# Mutating a minibinder against a Rhodospirillales nuclease homologue

The target was a nuclease homologue from Rhodospirillales: MVERFAVRAGQIALAALLWGAAAGAGASETILGPVAADVVSVYDGDTLTVRAHVWLGTTVETAVRLRGVDAPEIRGKCESERAAAIRARDTLRDLVGSVVELRRIEADKYGGRVDADVFTDGKNVAADLVAAGLARPYDGGHRVGWCP

The starting design was this 93-residue minibinder: NEVAERLFRIMRRYLRNAAESGALSEETLRNHSAAIDEYDSFLESGAANEEFDLSEEEYAGYSEDEELSPFDFFKLFDDIDDRYERALEKLAQ

Co-folded model of the target and the binder:
Amino acid sequence: MVERFAVRAGQIALAALLWGAAAGAGASETILGPVAADVVSVYDGDTLTVRAHVWLGTTVETAVRLRGVDAPEIRGKCESERAAAIRARDTLRDLVGSVVELRRIEADKYGGRVDADVFTDGKNVAADLVAAGLARPYDGGHRVGWCP
Amino acid sequence: NEVAERLFRIMRRYLRNAAESGALSEETLRNHSAAIDEYDSFLESGAANEEFDLSEEEYAGYSEDEELSPFDFFKLFDDIDDRYERALEKLAQ
Repeated sequence: MVERFAVRAGQIALAALLWGAAAGAGASETILGPVAADVVSVYDGDTLTVRAHVWLGTTVETAVRLRGVDAPEIRGKCESERAAAIRARDTLRDLVGSVVELRRIEADKYGGRVDADVFTDGKNVAADLVAAGLARPYDGGHRVGWCP
Repeated sequence: NEVAERLFRIMRRYLRNAAESGALSEETLRNHSAAIDEYDSFLESGAANEEFDLSEEEYAGYSEDEELSPFDFFKLFDDIDDRYERALEKLAQ
């Protein structure tokens, strides 16, 4: 069904280009949410896999990266980073439980994942991790190392 | 850079396996493959700087003898892409 045409049954109207030419090249999709999602697994302190309920009776399984934070890596180069990563992962697992809400969902630049705010009980879990010292605020710049 | 060449082979192997199993869409496979080709070309051009200097000690945990998990692939890819972007920013100064 093209557009909000008054036409019946799926016609395409090229004349709408004057005011409806929003098919801009390079436009990325953002889903504001909230979107309910089941937690499938937690990989580390800033990455989990969910099954998002995106439409009536339809779910999508995807990796989600928590927006706005950087967590220690499970494959970190020093023992203190690897230990911190396990603590962050285990804490995130406890915070999210079995169900979350996703907001401001954006596709990864290269695909195969999404970035999102992840909420449980009305609270952004990334903020809880930062407050606990288990992750650091991160806005896309240089990452600060986790090793002494 | 022998470390970088090894990591690119490991990542390309993951992408080939994902293509064969249908784990990733064609567009996702193309986007990641094109990025790795771009990193490879950057090294061959001689333009790479210290931001893209990959040390054996830092990446010793990545072996051609084992398959990457999906999350390990994405973490490695993100790390390399971040280094590439920093290297480009430095050249633009």

The site on the target included a strand surface bearing Tyr43, Asp44 and Thr47, the loop residues Asp46, Glu73 and Arg75, a loop running from Lys109 to Arg113, and another carrying His142 and Arg143. The binder met it with helix 2, helix 3 and the loop between them. All structures and outcomes here were computed, and none was measured in an experiment.

## Round 1: Positions 28 and 81

Threonine 28 to arginine was combined with aspartate 81 to histidine. The binder's Thr28, in helix 2, had rested against the target's Gly111, while Asp81, in helix 3, had touched and hydrogen-bonded to the target's Tyr110.

This variant's predicted engagement with the target faded sharply, and no reliable bound structure emerged. Arginine may have been too bulky beside the target's loop, or histidine may have been a poor partner for the tyrosine hydroxyl. Both mutations were dropped.

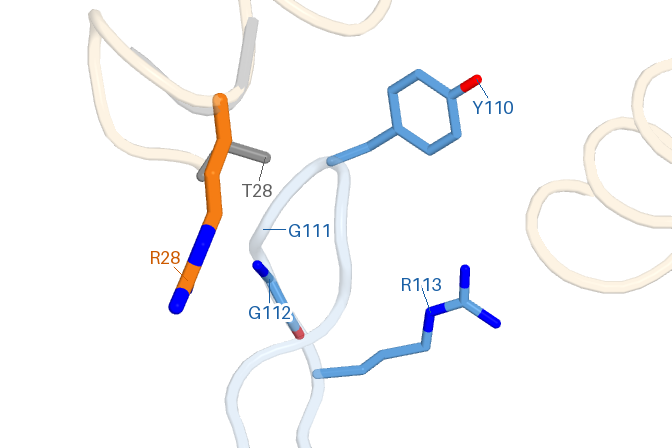
Threonine 28 to arginine laid onto the earlier pose near target residues Tyr110 to Arg113, with the old side chain gray, the new one orange and the target blue. The close-ups each come from a single predicted structure, whose polar contacts are dashed; the text goes by what most predictions agree on, which may be fewer bonds.

## Round 2: Positions 75 and 89

Lysine 75 to leucine came with glutamate 89 to valine, both in helix 3. The binder's Lys75 had formed salt bridges with the target's Asp44, Asp46 and Glu73, hydrogen-bonded to Thr47 and lain against Tyr43. Glu89 had no lasting contact.

The complex was predicted to form far less readily, and the binder could not be placed with confidence. The lysine mutation was the likelier cause, since leucine offers nothing to a cluster of carboxylates. The starting design stayed.

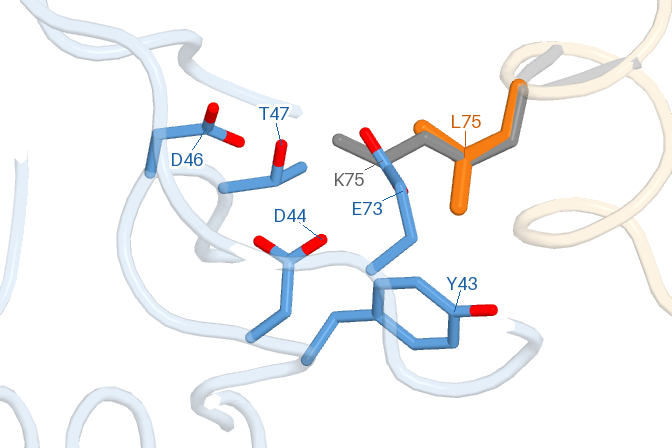
Lysine 75 to leucine laid onto the earlier pose, with the target's Tyr43, Asp44, Asp46, Thr47 and Glu73.

## Round 3: Position 31

The only mutation was asparagine 31 to glycine, in helix 2, where the binder's side chain had leaned on the target's Tyr110.

The computed consequence for complex formation was a loss. Gly31 only grazed the tyrosine, so removing the side chain probably cost useful packing. Glycine also tends to loosen a helix. Asn31 was retained.

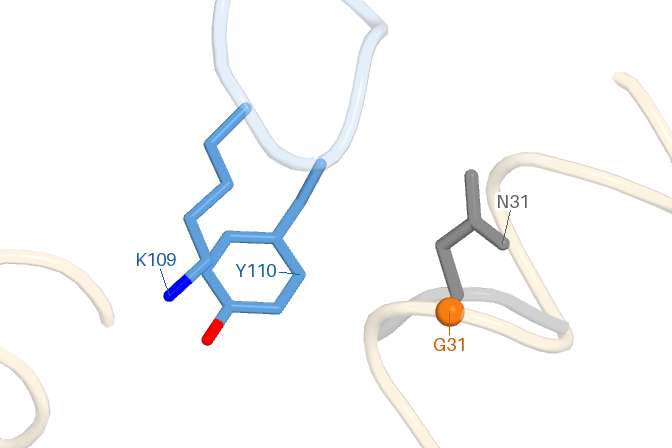
Asparagine 31 to glycine beside the target's Lys109 and Tyr110.

## Round 4: Positions 66 and 75

Glutamate 66 to glycine was paired with lysine 75 to alanine. Glu66, in the binder's loop, had brushed the target's Arg75, and the binder's Lys75 had occupied the acidic cluster.

This binder was predicted to bind more weakly than the best design so far. Neither new residue held a steady contact, and the binder shifted on the target. That suggested the lysine helped fix its position, although a more flexible loop could have contributed. Neither mutation was kept.

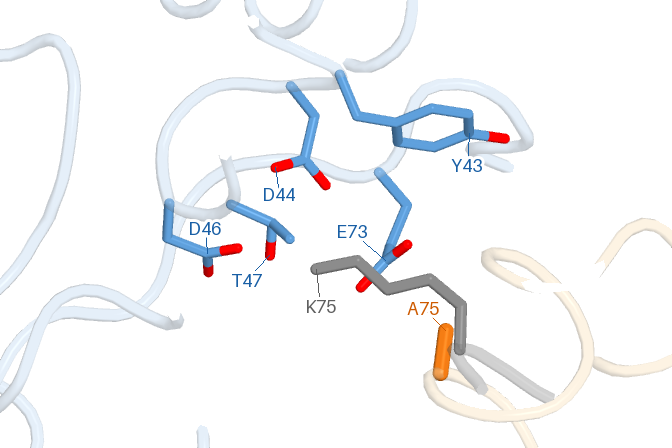
Lysine 75 to alanine, with the target's Tyr43, Asp44, Asp46, Thr47 and Glu73.

## Round 5: Positions 31 and 85

Asparagine 31 to histidine accompanied glutamate 85 to lysine. The binder's Asn31 had touched the target's Tyr110, and Glu85, in helix 3, had made a salt bridge with the target's Lys109.

The pair was expected to weaken binding severely, and it gave no dependable model of the complex. The charge reversal could have set lysine against lysine, while the histidine ring may have fitted poorly beside Tyr110. Both were discarded.

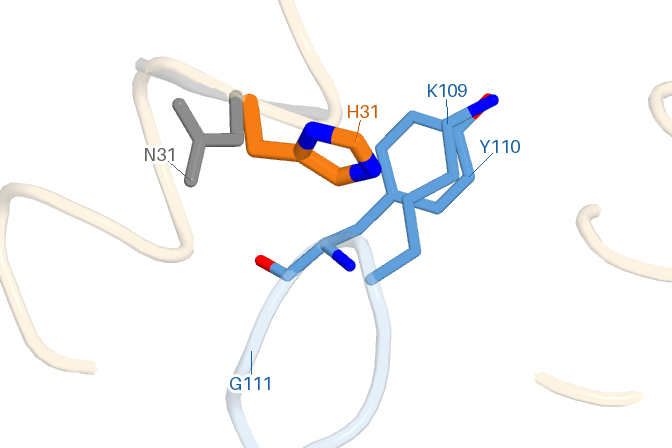
Asparagine 31 to histidine laid onto the earlier pose, near the target's Lys109, Tyr110 and Gly111.

## Round 6: Positions 32 and 74

Histidine 32 to leucine was tested with phenylalanine 74 to tyrosine. The binder's His32, in helix 2, had touched the target's Tyr110 and hydrogen-bonded to its backbone. Phe74, in helix 3, had lain against the target's Arg113.

Following these mutations, the complex showed impaired binding in the model. Leu32 still touched Tyr110 but could not supply the hydrogen bond. Tyr74 stayed against Arg113 and gained a hydrogen bond to the target's Gly111 backbone. Perhaps that new bond failed to repay the lost one, or the hydroxyl was itself costly to bury. The pair was not kept.

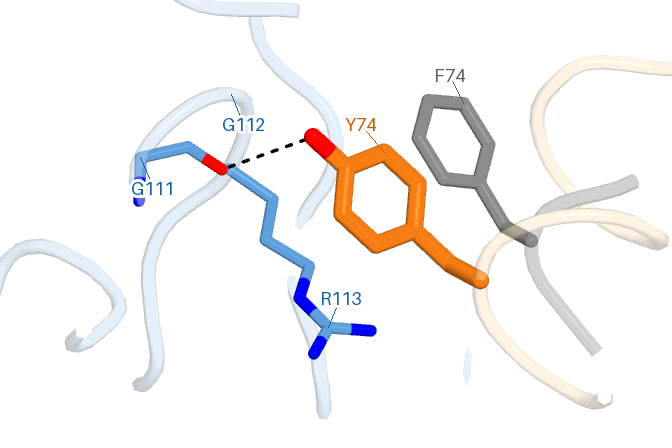
Phenylalanine 74 to tyrosine, with the target's Gly111, Gly112 and Arg113.

## Round 7: Positions 31 and 74

Asparagine 31 to phenylalanine came with phenylalanine 74 to methionine. The original binder residues had contacted the target's Tyr110 and Arg113, respectively.

Predicted engagement fell steeply, leaving the binding geometry uncertain. As in round 5, a ring at position 31 may have crowded the target's loop, but methionine also removed a flat surface from beside Arg113. The two effects could not be separated, and both mutations were dropped.

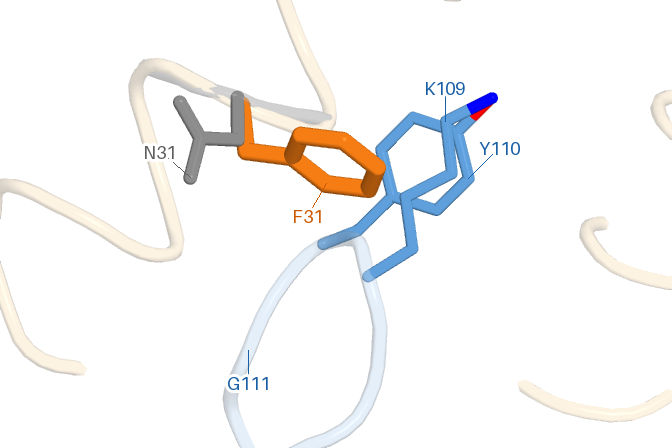
Asparagine 31 to phenylalanine laid onto the earlier pose, near the target's Lys109, Tyr110 and Gly111.

## Round 8: Position 89

Glutamate 89 to lysine reversed a charge late in the binder's helix 3, at a residue with no persistent target contact.

The complex was predicted to form about as readily as before. Lys89 found no steady partner either, so the position probably lay outside the working interface. This also pointed toward Leu75 as the problem in round 2. Glu89 stayed.

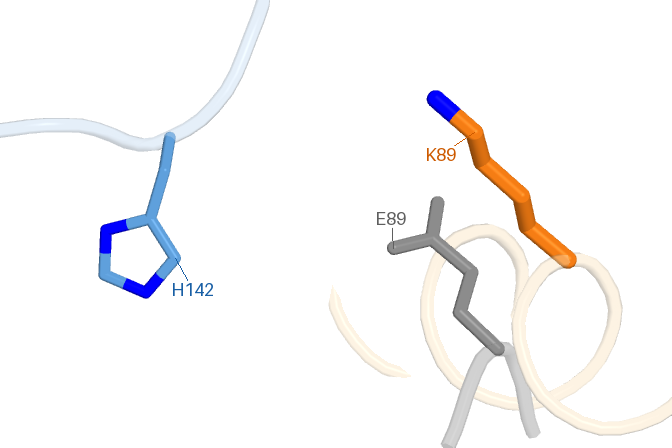
Glutamate 89 to lysine, shown with the target's His142.

## Round 9: Position 66

Glutamate 66 to aspartate shortened the binder loop residue that had lightly touched the target's Arg75.

The calculation showed essentially no difference in complex formation. Asp66 made a salt bridge with Arg75, and the binder's Phe74 picked up contact with the target's Gly112. An exposed salt bridge competes with water, which may explain why it added so little. The mutation was not adopted.

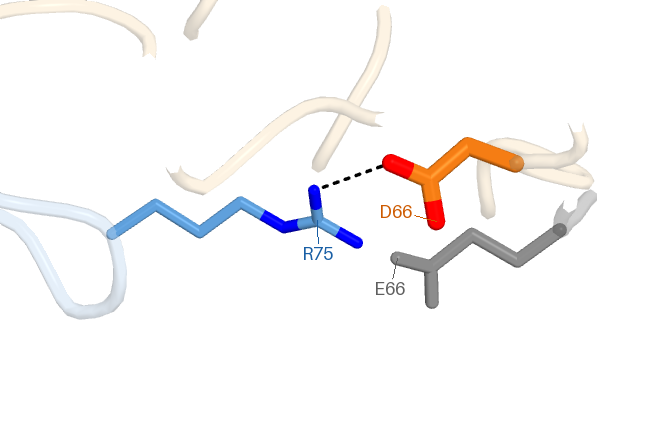
Glutamate 66 to aspartate beside the target's Arg75.

## Round 10: Positions 72 and 75

Aspartate 72 to tryptophan was combined with lysine 75 to arginine. The binder's Asp72, in helix 3, had hydrogen-bonded to the target's Tyr43 and formed a salt bridge with the target's Arg75. The binder's Lys75 had engaged the neighboring acids.

Modelled binding was far weaker than for the best design so far, with no trustworthy placement of the binder. Tryptophan put a large, uncharged ring where a small acid had served, and arginine may have suited the acidic cluster less well despite its charge. Both were rejected.

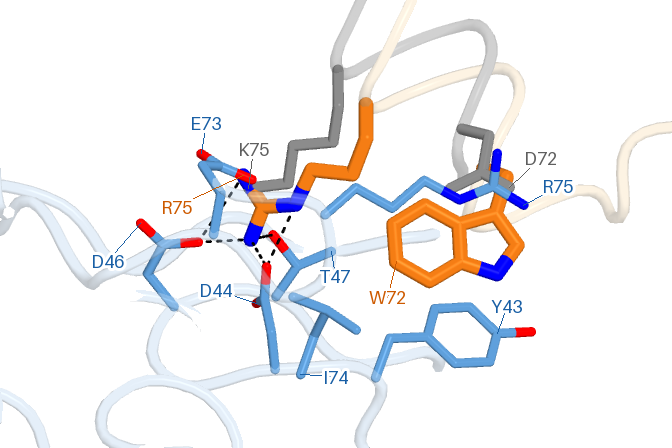
Lysine 75 to arginine and aspartate 72 to tryptophan, with target residues including Tyr43, Asp44, Asp46, Glu73 and Arg75.

## Round 11: Position 32

Histidine 32 to arginine replaced the binder residue that had contacted both the target's Tyr110 and its backbone.

This was expected to leave binding roughly as it was. Arg32 kept the Tyr110 contact, hydrogen-bonded to the target's Gly111 backbone and formed a salt bridge with its Asp108, but also approached the positive Arg113. Elsewhere, the binder's Glu58 paired with the target's Lys77 and Phe74 met Gly112, while Asp82 lost its salt bridge to the target's Arg143. Gains and losses apparently cancelled, and His32 remained.

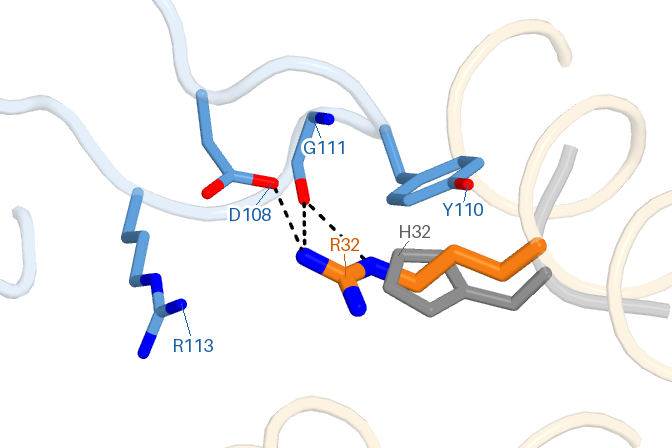
Histidine 32 to arginine, with the target's Asp108, Tyr110, Gly111 and Arg113.

## Round 12: Positions 58 and 75

Glutamate 58 to serine came with lysine 75 to phenylalanine. Glu58, in the binder's loop, had only skimmed the target's Lys77, whereas the binder's Lys75 had been bridging Asp44, Asp46 and Glu73.

After these mutations, predicted binding was badly impaired and no convincing complex emerged. Given how little Glu58 had touched, the likelier explanation was a nonpolar ring forced among the target's acids. Neither mutation was carried forward.

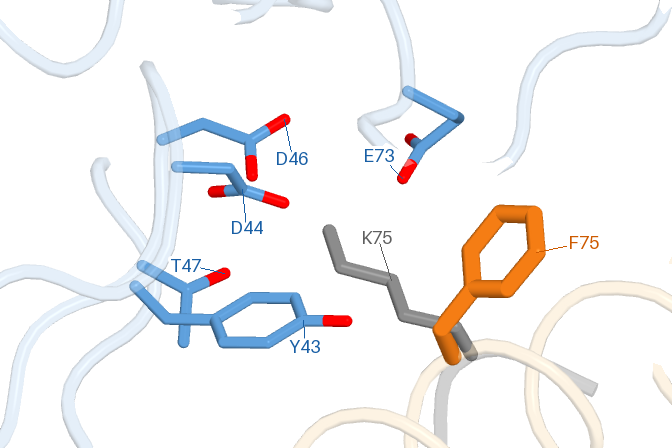
Lysine 75 to phenylalanine laid onto the earlier pose, with the target's Tyr43, Asp44, Asp46, Thr47 and Glu73.

## Round 13: Positions 58 and 75

Glutamate 58 to histidine was paired with lysine 75 to arginine, again altering the binder's light contact with the target's Lys77 and its link to the acidic cluster.

Engagement with the target likely faded, according to the model. His58 still only brushed Lys77. The new arginine preserved the salt bridges and the Thr47 hydrogen bond, but came close to the target's Arg65 and Arg143. The binder shifted, Phe74 met the target's Gly112, and Asp82 lost its bridge to Arg143. Lysine's compact charged tip may fit better between these acids and nearby positive groups, though arginine was never tested alone. Both mutations were dropped.

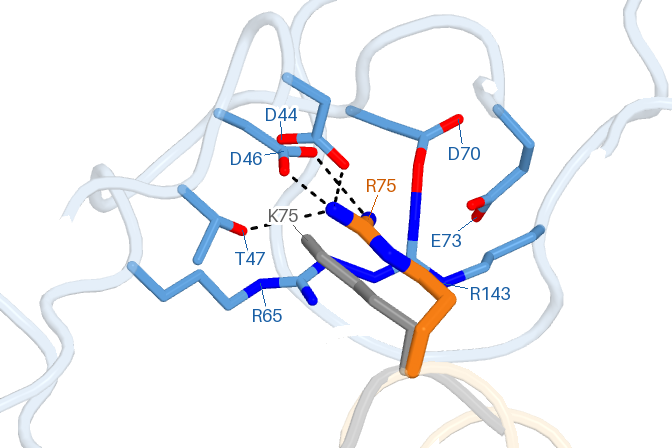
Lysine 75 to arginine, with the old binder laid onto the new pose and target residues including Asp44, Asp46, Arg65, Glu73 and Arg143.

## Round 14: Positions 81 and 86

Aspartate 81 to glutamate accompanied arginine 86 to histidine, both in helix 3. The binder's Asp81 had hydrogen-bonded to the target's Tyr110, and Arg86 had rested against the target's His142.

The complex was predicted to form more readily. Both new residues kept those contacts. The binder's Asp82 gained a hydrogen bond to His142 and Phe74 touched Gly112, although Glu85 lost its bridge to the target's Lys109 and the binder's Arg83 neared the like-charged target Lys77. Glutamate may have reached the tyrosine more comfortably, or histidine may have sat better against His142. Neither could be credited alone, and both entered the new best design so far.

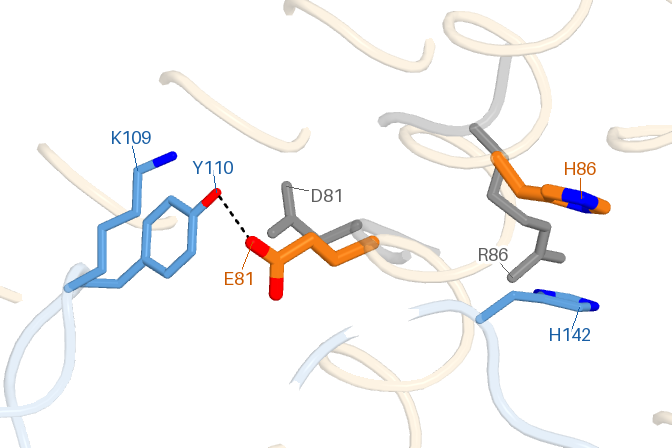
Aspartate 81 to glutamate and arginine 86 to histidine, with the target's Lys109, Tyr110 and His142.

## Round 15: Positions 71 and 74

Phenylalanine 71 to asparagine came with phenylalanine 74 to arginine, both in helix 3. In the best design so far, Phe71 had covered the target's Tyr43, Thr47 and Ala63, and Phe74 had contacted its Gly112 and Arg113.

The computed result was a gain in complex formation. Asn71 touched only Tyr43, while Arg74 lay against Ala63 and Arg113 and hydrogen-bonded to the Gly112 backbone. A smaller, polar residue may have suited the threonine-bearing strands and left room for position 74 to reach Ala63. Both mutations were carried forward.

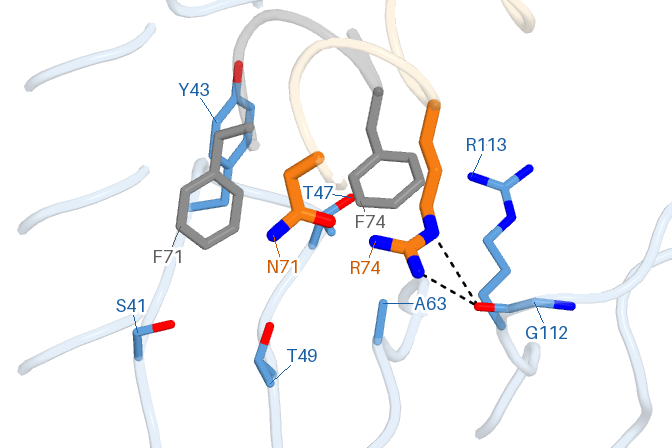
Phenylalanine 71 to asparagine and phenylalanine 74 to arginine, with target residues including Tyr43, Thr47, Thr49, Ala63, Gly112 and Arg113.

## Round 16: Position 74

Arginine 74 to phenylalanine restored the binder's original residue while keeping Asn71. The arginine had contacted the target's Ala63, Arg113 and Gly112 backbone.

This binder was predicted to bind more strongly than the best design so far. Phe74 fitted against Ala63, Gly112 and Arg113, and Asn71 gained a hydrogen bond to the target's Thr49. A neutral ring probably suited the surface beside Arg113 better than another positive charge did. The reversion was kept, and it showed that Asn71 gave a predicted gain over the round 14 design without help from Arg74.

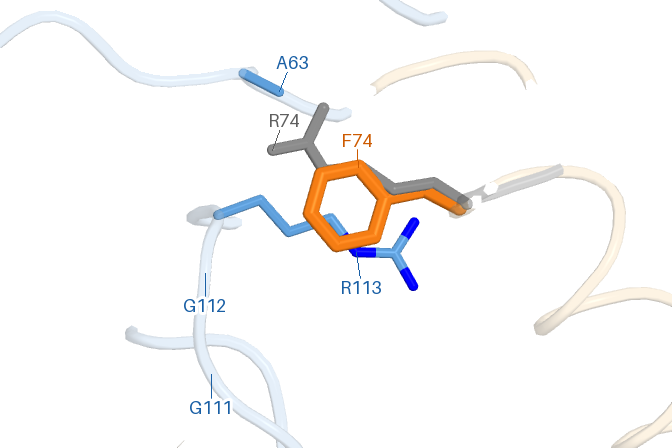
Arginine 74 to phenylalanine, with the target's Ala63, Gly111, Gly112 and Arg113.

## The final design and what the target favored

The round 16 design was the best overall, with a confidently modelled interface and far better predicted binding than the start. It carried phenylalanine 71 to asparagine, aspartate 81 to glutamate and arginine 86 to histidine.

Its sequence was: NEVAERLFRIMRRYLRNAAESGALSEETLRNHSAAIDEYDSFLESGAANEEFDLSEEEYAGYSEDEELSPNDFFKLFDDIEDRYEHALEKLAQ

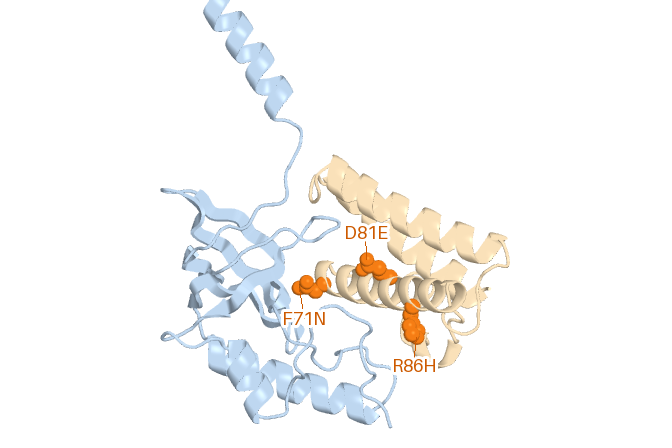
The whole final complex, with the target pale blue, the binder pale orange and side chains that differ from the start as orange spheres.

The predictions favored lysine at binder position 75, facing the target's Asp44, Asp46 and Glu73. Every replacement fared worse, although each came with a second mutation. Nearby, they favored a small polar asparagine at 71 for the target's Tyr43 and Thr49, and phenylalanine at 74 against Ala63, Gly112 and Arg113. The best design also kept acids at 72 and 78 opposite the target's Arg75 and Arg113.

Around the target's Tyr110, the predictions favored asparagine at binder position 31 and a backbone hydrogen-bond donor, histidine or arginine, at 32. Glutamate at 81 and histidine at 86 were favored as a pair, meeting Tyr110 and His142. The mutations at 89 and the shorter acid at 66 offered no route to improvement.

The computed results argued against glycine at 31, uncharged residues at 75 and arginine at 74 beside the target's Arg113. Less certainly, they also argued against bulky residues at 28, 31 or 72 and lysine at 85. An extra salt bridge or hydrogen bond did not by itself ensure better predicted binding.